User: How can a small helical binder grip a bacterial globin at a site that mixes proline-rich loops, aromatic side chains and positive charges?

The target is MNKQFYVPPEGPPSIKPSQEIYSLMGEENIFKMLEDFYLELEKSPIRKMFPEDMREASKKSGAFFVFLCGGPPLYQERIGPPMMRKRHMAFQIDEEARQIWLNCFKEILLDAGRKYQFPMQHMPGFLNFLDKFSAWMVNCK

The starting binder is GMSESERERLIYILQEMFDIVSDIYFELVFENSDDGESDESIKELLEELKEIIEKLKKMIEELAQ

The predicted pose of the binder on its target:
């Protein structure tokens, strides 16, 4: 399984989600969105790449997305520095896994305006960020 | 010339450097203000980190083929 160490990864994204998302959407809705996302991941072919406790995993991801979207640094306060690339070195993440991950997110975002009060004017930028962020996480062919 | 095991070790080290520097870059991007009041030295640091990241990526690609 040495391919993940020899495949050049994409660089980190230089773009951010709109920093207005947190103030417009609210903390609770961001956590709800990530909870639903993790329910989609649980039903997906990449389920085995995720921790046994998906609810707890969704709370960590929710805290991260609160920070990403202009909210307080909840992830850093509760867990520590994000170090997202380093944390994912133990996993083999290929392009197929990335596409499945993206599709799960896109599925729950289809009606995000109604479900989570997501500010839909910021959806194109949010999707672009997810694309770049997930590409950065790929670590094997 | 460089042995296969030496090449693999070097790629591993360069990958570690890439991961660390790219994490620093990512986190610094989010500490940089969107309101246009960001420190000029932070912008310069971001540019320097991006250059380092690209060089590391190129070095890894060349060693891996």

Model: It has to cover greasy surfaces while finding partners for the polar groups it buries. All structures and binding changes here are computed, not measured in a lab.

User: Binder Ser22 hydrogen-bonds to target Trp136, Phe26 nestles among target Pro13, Phe64, Leu68, Phe129, Phe133 and Trp136, and Lys57 grazes the loop around target Pro9. Does a design with p.Ser22Tyr, p.Phe26Ala and p.Lys57Tyr retain less affinity than the start?

Model: Yes, far less is predicted, and no reliable pose emerges. Alanine probably leaves the hydrophobic pocket empty, though either tyrosine could also interfere.

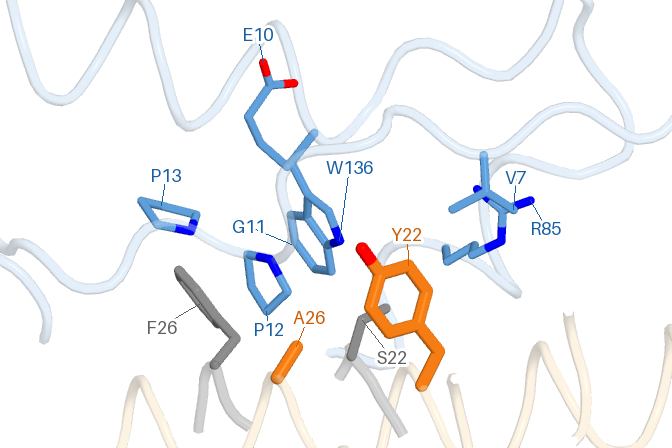
The edits p.Phe26Ala and p.Ser22Tyr near target Pro12, Pro13 and Trp136, with old side chains gray, new ones orange and target residues blue. Only one of the repeated predictions is pictured each time, with dashes for its possible hydrogen bonds; the text goes by what most predictions agree on, which may be fewer bonds.

User: Binder Asp19 touches target Met89 and forms a salt bridge with Arg85, Asp34 pairs with target Lys16, and Ala64 has no steady partner. With p.Asp19Leu, p.Asp34Asn and p.Ala64Leu, would binding get stronger?

Model: No, it is predicted to weaken. Leu19 still touches target Arg85 and Met89, and Leu64 makes a backbone hydrogen bond to target Lys3. Both salt bridges vanish, however, which may explain the loss.

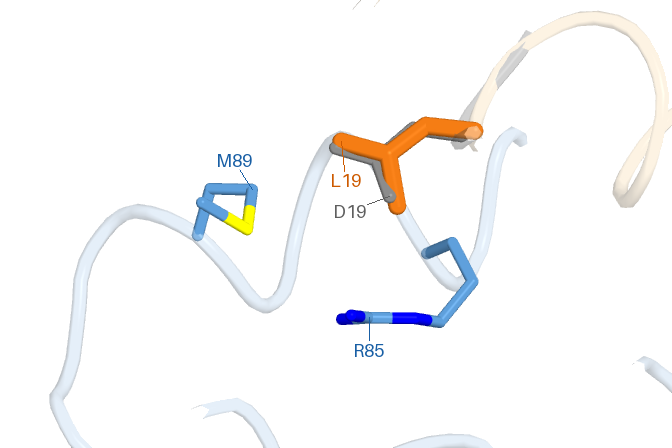
The edit p.Asp19Leu beside target Arg85 and Met89.

User: Binder Tyr25 rests on target Pro12 and Ser14, next to Phe26 in its pocket. Predict the effect of p.Tyr25Ile and p.Phe26Tyr on complex formation.

Model: It is predicted to be strongly disfavoured. The pose shifts, Ile25 keeps only target Pro12, and Tyr26 loses target Phe64, Leu68 and Phe129. The greasy pocket may tolerate a hydroxyl poorly.

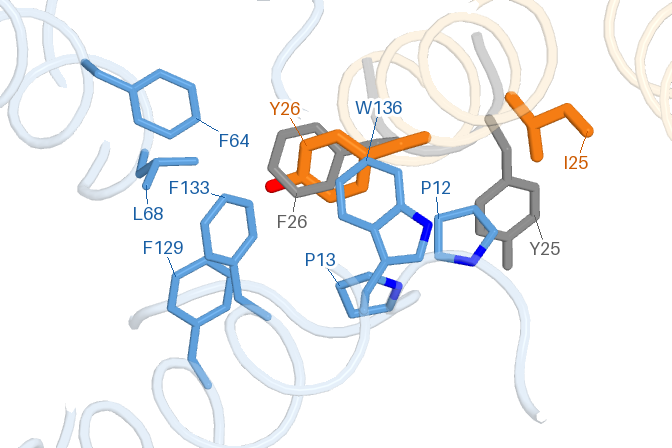
The edits p.Phe26Tyr and p.Tyr25Ile with target Pro12, Phe64, Leu68 and Trp136.

User: Binder Asp19 pairs with target Arg85, and Glu61 touches target Pro8. Assume p.Asp19Lys and p.Glu61Asn are introduced. Is binding predicted to drop?

Model: Yes, sharply, leaving no dependable pose. Lysine would bring positive charge up to target Arg85 and Lys86, so repulsion is a plausible cause.

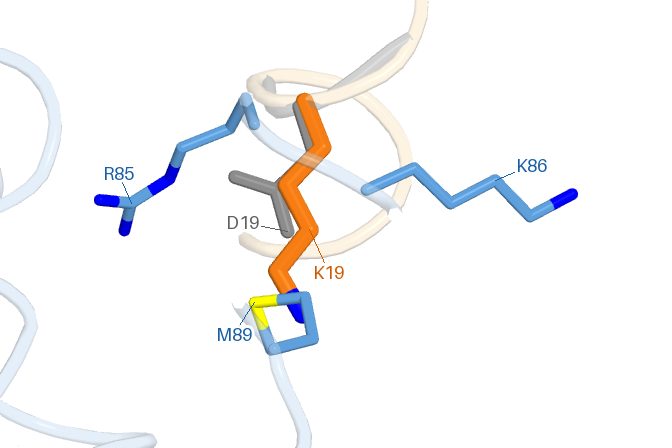
The edit p.Asp19Lys, laid onto the earlier pose, near target Arg85, Lys86 and Met89.

User: Binder Glu8 has no steady contact, Asp19 holds its salt bridge, and Phe30 lies against target Lys16, Pro17, Phe67, Leu68 and Phe129. Estimate whether p.Glu8Asn, p.Asp19Glu and p.Phe30Tyr improve, impair or maintain binding.

Model: They are expected to impair it. Asn8 brushes target Met1 and Glu19 keeps the bridge, but Tyr30 loses target Pro17 and Phe129. The hydroxyl may seat the ring badly, or glutamate may be too long.

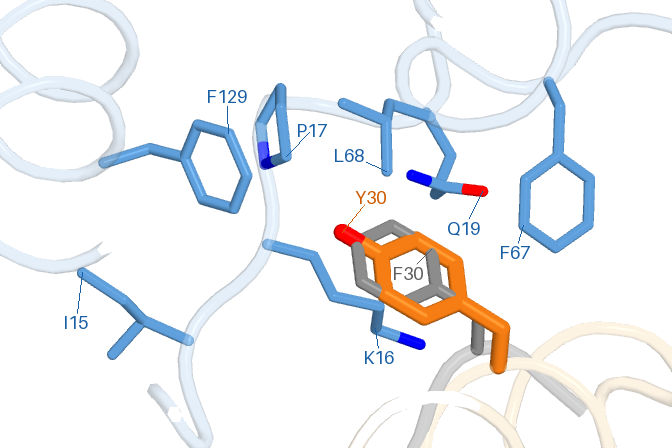
The edit p.Phe30Tyr among target Pro17, Phe67, Leu68 and Phe129.

User: Binder Ile11 only grazes target Phe5, while Ile20 and Lys50 lack steady partners. Do p.Ile11Leu, p.Ile20Thr and p.Lys50Arg leave less affinity?

Model: No, more is predicted, making this the best design so far, and these edits carry forward. Leu11 packs against target Phe5, Thr20 hydrogen-bonds to target Lys86, and Arg50 bonds to the backbone of target Glu10 and Pro12. Any of these could help, since each engages a previously underused position.

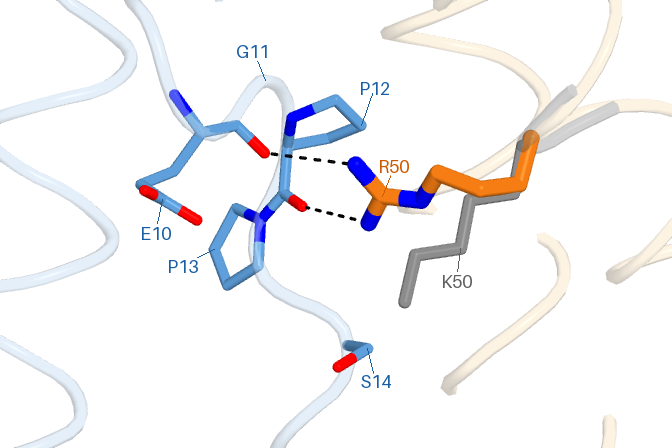
The edit p.Lys50Arg beside target Glu10, Gly11 and Pro12.

User: In that design, Phe30 touches target Lys16, Pro17, Phe67 and Leu68, while binder Ser33 has no steady contact. Would adding p.Phe30Ser and p.Ser33Pro strengthen binding?

Model: No, modelled binding weakens. Ser30 keeps only target Phe67, and Pro33 just skims target Lys16. Serine is probably too small and polar to cover this patch.

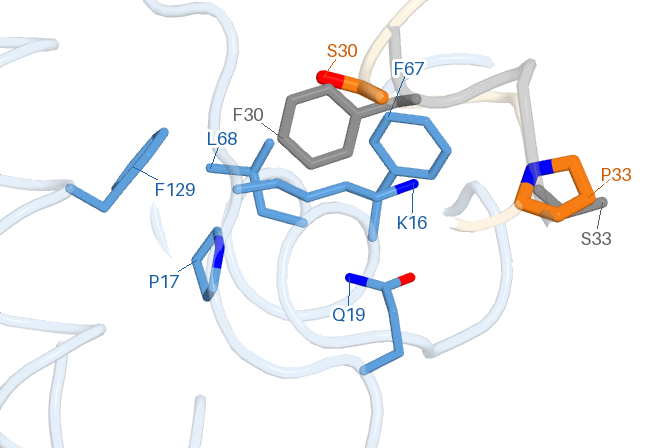
The edits p.Phe30Ser and p.Ser33Pro near target Lys16, Pro17 and Phe67.

User: Binder Asp19 and Thr20 hold target Arg85 and Lys86, and Phe30 covers the Phe67 patch. What do p.Asp19Met, p.Thr20Asp and p.Phe30Ile do to complex formation?

Model: It is predicted to be disfavoured. Asp20 gains a salt bridge to target Lys86, but Met19 cannot form one with Arg85, and Ile30 loses target Pro17. The new charge pair apparently fails to compensate.

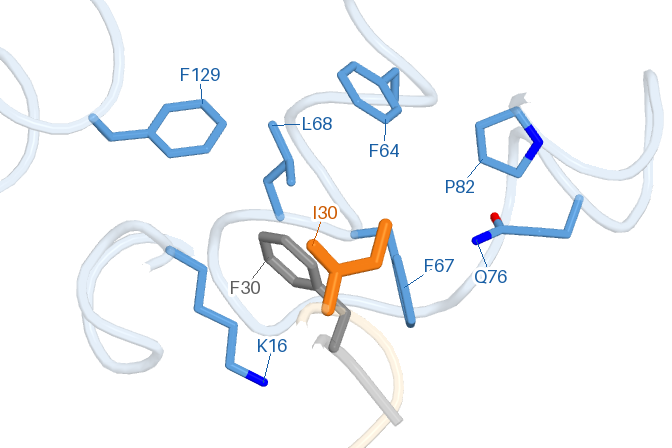
The edit p.Phe30Ile near target Lys16, Phe67 and Leu68.

User: Binder Phe26 fills its pocket, Glu27 touches target Pro82 and hydrogen-bonds to the Met83 backbone, and Ile53 rests on target Pro12. Is binding predicted to drop with p.Phe26Tyr, p.Glu27Ile and p.Ile53Val?

Model: Yes, steeply. Tyr26 keeps only target Phe64 and Trp136, Ile27 loses the hydrogen bond, and Val53 hardly reaches target Pro12. Tyrosine again seems to fit poorly, though the other losses may contribute.

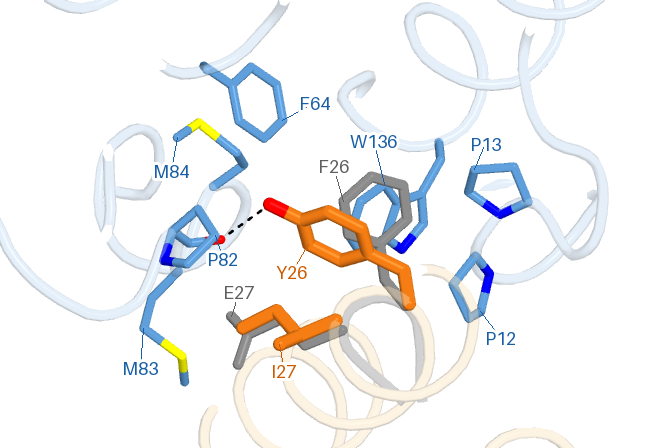
The edits p.Phe26Tyr and p.Glu27Ile with target Phe64, Pro82, Met83 and Trp136.

User: Binder Asp23 hydrogen-bonds to the backbone of target Met84, Arg85 and Lys86. Asn32 bonds through its backbone to target Lys16, and Arg50 holds the target's Pro12 loop. Do p.Asp23Trp, p.Asn32Glu and p.Arg50Ile improve, impair or maintain binding?

Model: They likely impair it, by prediction. Trp23 trades its hydrogen bonds for packing, including against target Phe64 and Pro82. Glu32 keeps the backbone bond, and Ile50 loses contact. Shedding polar links at both sites may outweigh the added packing.

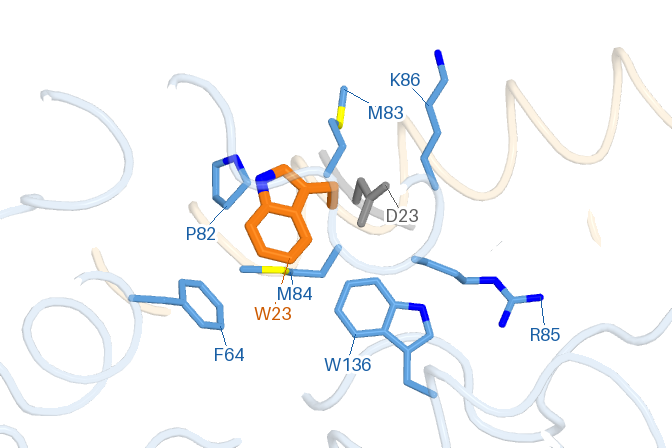
The edit p.Asp23Trp among target Phe64, Met83, Met84 and Trp136.

User: Binder Gln15 bonds to the backbone of target Tyr6, Asp23 to the backbone around Arg85, and Phe30 covers the Phe67 patch. Does a design with p.Gln15Phe, p.Asp23Val and p.Phe30Trp retain less affinity?

Model: No, predicted affinity is about the same, and the edits are not kept. Phe15 packs against target Phe5, Tyr6 and Val7, and Val23 against target Met84 and Trp136. Trp30 adds target Phe129 and a bond to the Leu68 backbone. These gains may offset the lost polar contacts.

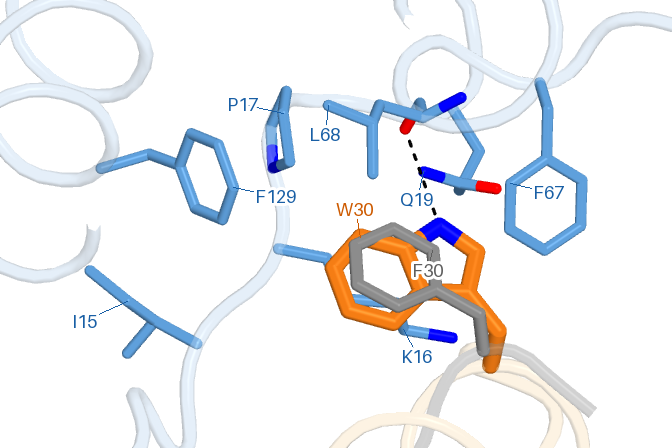
The edit p.Phe30Trp among target Pro17, Phe67, Leu68 and Phe129.

User: Binder Lys57 touches target Val7 and bonds to the Pro9 backbone, while Ala64 has no steady partner. Would p.Lys57Ser and p.Ala64Lys make binding stronger?

Model: Yes, it is predicted to strengthen, and both edits join the best design so far. Ser57 keeps only target Val7, while Lys64 packs against target Phe5 and bonds to its backbone. Binder Gln15 also reaches that ring, so the target's N-terminal stretch may be better held.

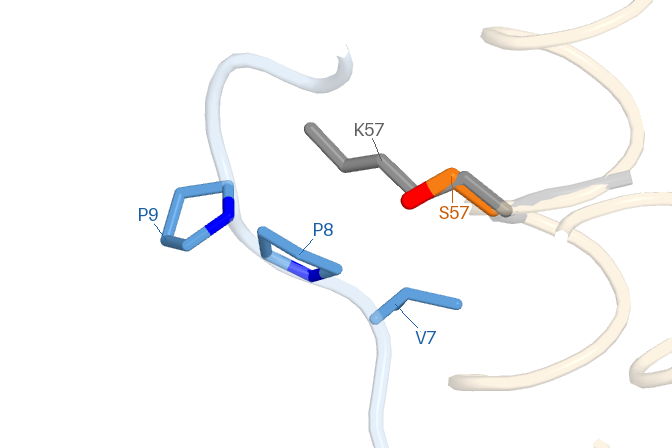
The edit p.Lys57Ser beside target Val7, Pro8 and Pro9.

User: Binder Leu11 touches target Phe5, Tyr25 touches target Pro12 and Ser14, and Glu27 holds target Pro82 and Met83. Predict how p.Leu11Met, p.Tyr25Arg and p.Glu27Lys affect complex formation.

Model: The prediction disfavours it. Met11 keeps target Phe5 and Arg25 hydrogen-bonds to target Ser14, but Lys27 loses contact. Lysine's side chain cannot accept a backbone hydrogen bond as a carboxylate can, which may be the cost.

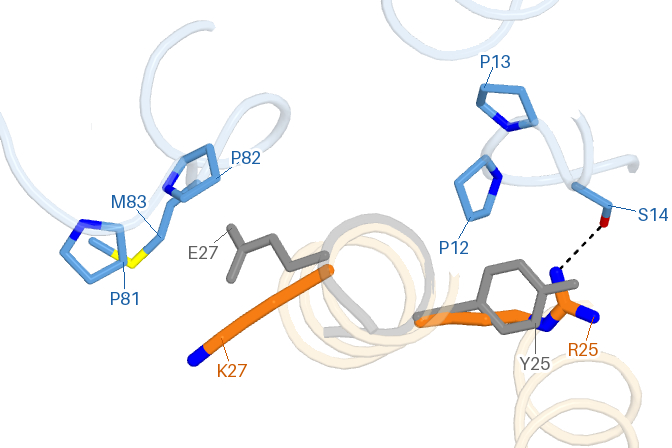
The edits p.Tyr25Arg and p.Glu27Lys near target Pro12, Ser14, Pro82 and Met83.

User: Binder Glu8 skims target Lys3 and Phe5, while Phe26 and Phe30 occupy their hydrophobic sites. Given p.Glu8Val, p.Phe26Leu and p.Phe30Ile, is binding predicted to drop?

Model: Yes, it is predicted to fall. Val8 only brushes target Phe5, Leu26 loses target Phe64, Leu68 and Phe129, and Ile30 loses target Pro17. Greasiness alone seems insufficient without a ring's reach.

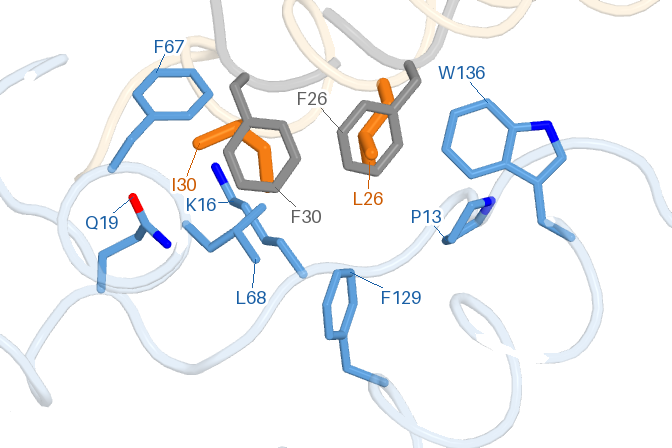
The edits p.Phe26Leu and p.Phe30Ile with target Pro13, Phe67, Leu68 and Phe129.

User: Binder Glu8 skims the target's N-terminus, Ser22 touches target Pro12 and Trp136, and Glu27 bonds to the backbone of target Met83. Estimate the effect of p.Glu8Tyr, p.Ser22Gly and p.Glu27Asp.

Model: They are expected to improve binding, and carry forward as the best design so far. Tyr8 packs against target Met1 and Phe5, Gly22 makes only light contact, and Asp27 keeps its bond. Binder Phe18 and Asp23 respectively pack against and hydrogen-bond to target Trp136. The new ring or a closer fit could be responsible.

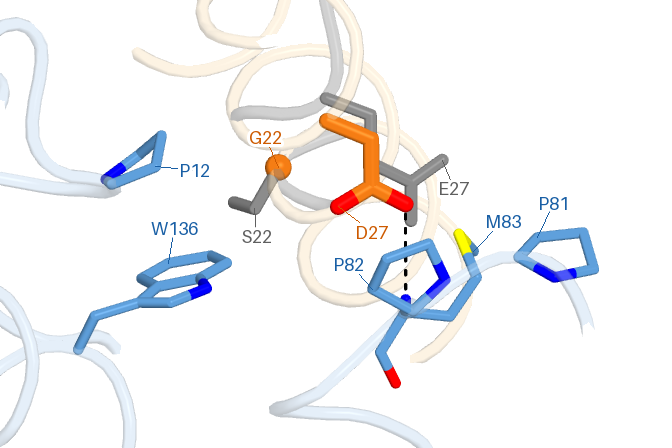
The edits p.Glu27Asp and p.Ser22Gly near target Pro12, Pro82, Met83 and Trp136.

User: Binder Thr20 bonds to target Lys86, Phe26 fills its pocket, and Glu31 touches target Phe67 and bonds to Gln76. Do p.Thr20Glu, p.Phe26Arg and p.Glu31Lys leave less affinity?

Model: Yes, much less is predicted, with no trustworthy pose. Burying arginine's charge among hydrophobic residues is the likeliest problem, although it is not tested alone.

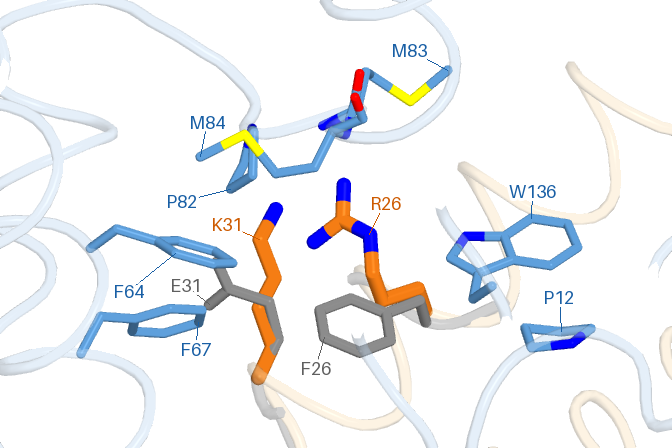
The edits p.Phe26Arg and p.Glu31Lys, laid onto the earlier pose, near target Phe64, Phe67 and Trp136.

User: Which design is best overall?

Model: The one completed by p.Glu8Tyr, p.Ser22Gly and p.Glu27Asp. It also carries p.Ile11Leu, p.Ile20Thr, p.Lys50Arg, p.Lys57Ser and p.Ala64Lys, and has a confident modelled interface and far better predicted binding than the start.

Its sequence is GMSESERYRLLYILQEMFDTVGDIYFDLVFENSDDGESDESIKELLEELREIIEKLSKMIEELKQ

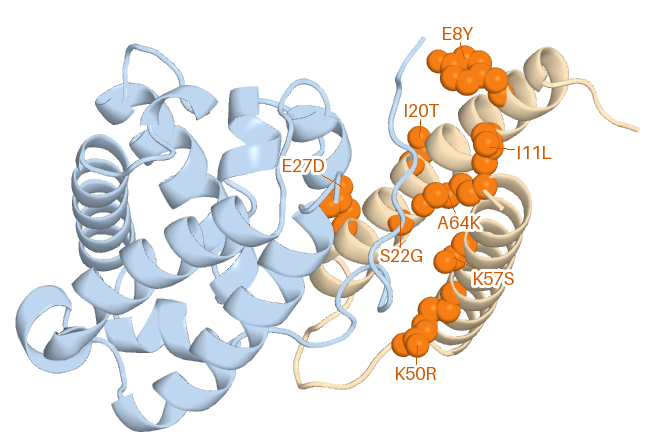
The whole final complex, with the target pale blue, the binder pale orange and side chains that differ from the start as orange spheres.

User: What does this target want from a binder?

Model: The predictions favour phenylalanine at binder position 26, in the pocket around target Phe64 and Phe133, and a large aromatic at 30, either phenylalanine or possibly tryptophan. They favour aspartate at 19 facing target Arg85, a hydrogen-bonding group at 20 for Lys86, and a carboxylate at 27 for the Met83 backbone. Binder Asp23 suits the neighbouring backbone, though valine is tolerated alongside other edits.

Binder Tyr8, Leu11 and Lys64 around target Phe5 accompany predicted gains, as do small residues at 22 and 57. So does Arg50, although its contacts do not persist in the final model. Because edits come in groups, individual credit remains uncertain.

The predictions argue against shrinking either central phenylalanine or replacing it with tyrosine, against charge at 26, and against lysine at 19 or 27.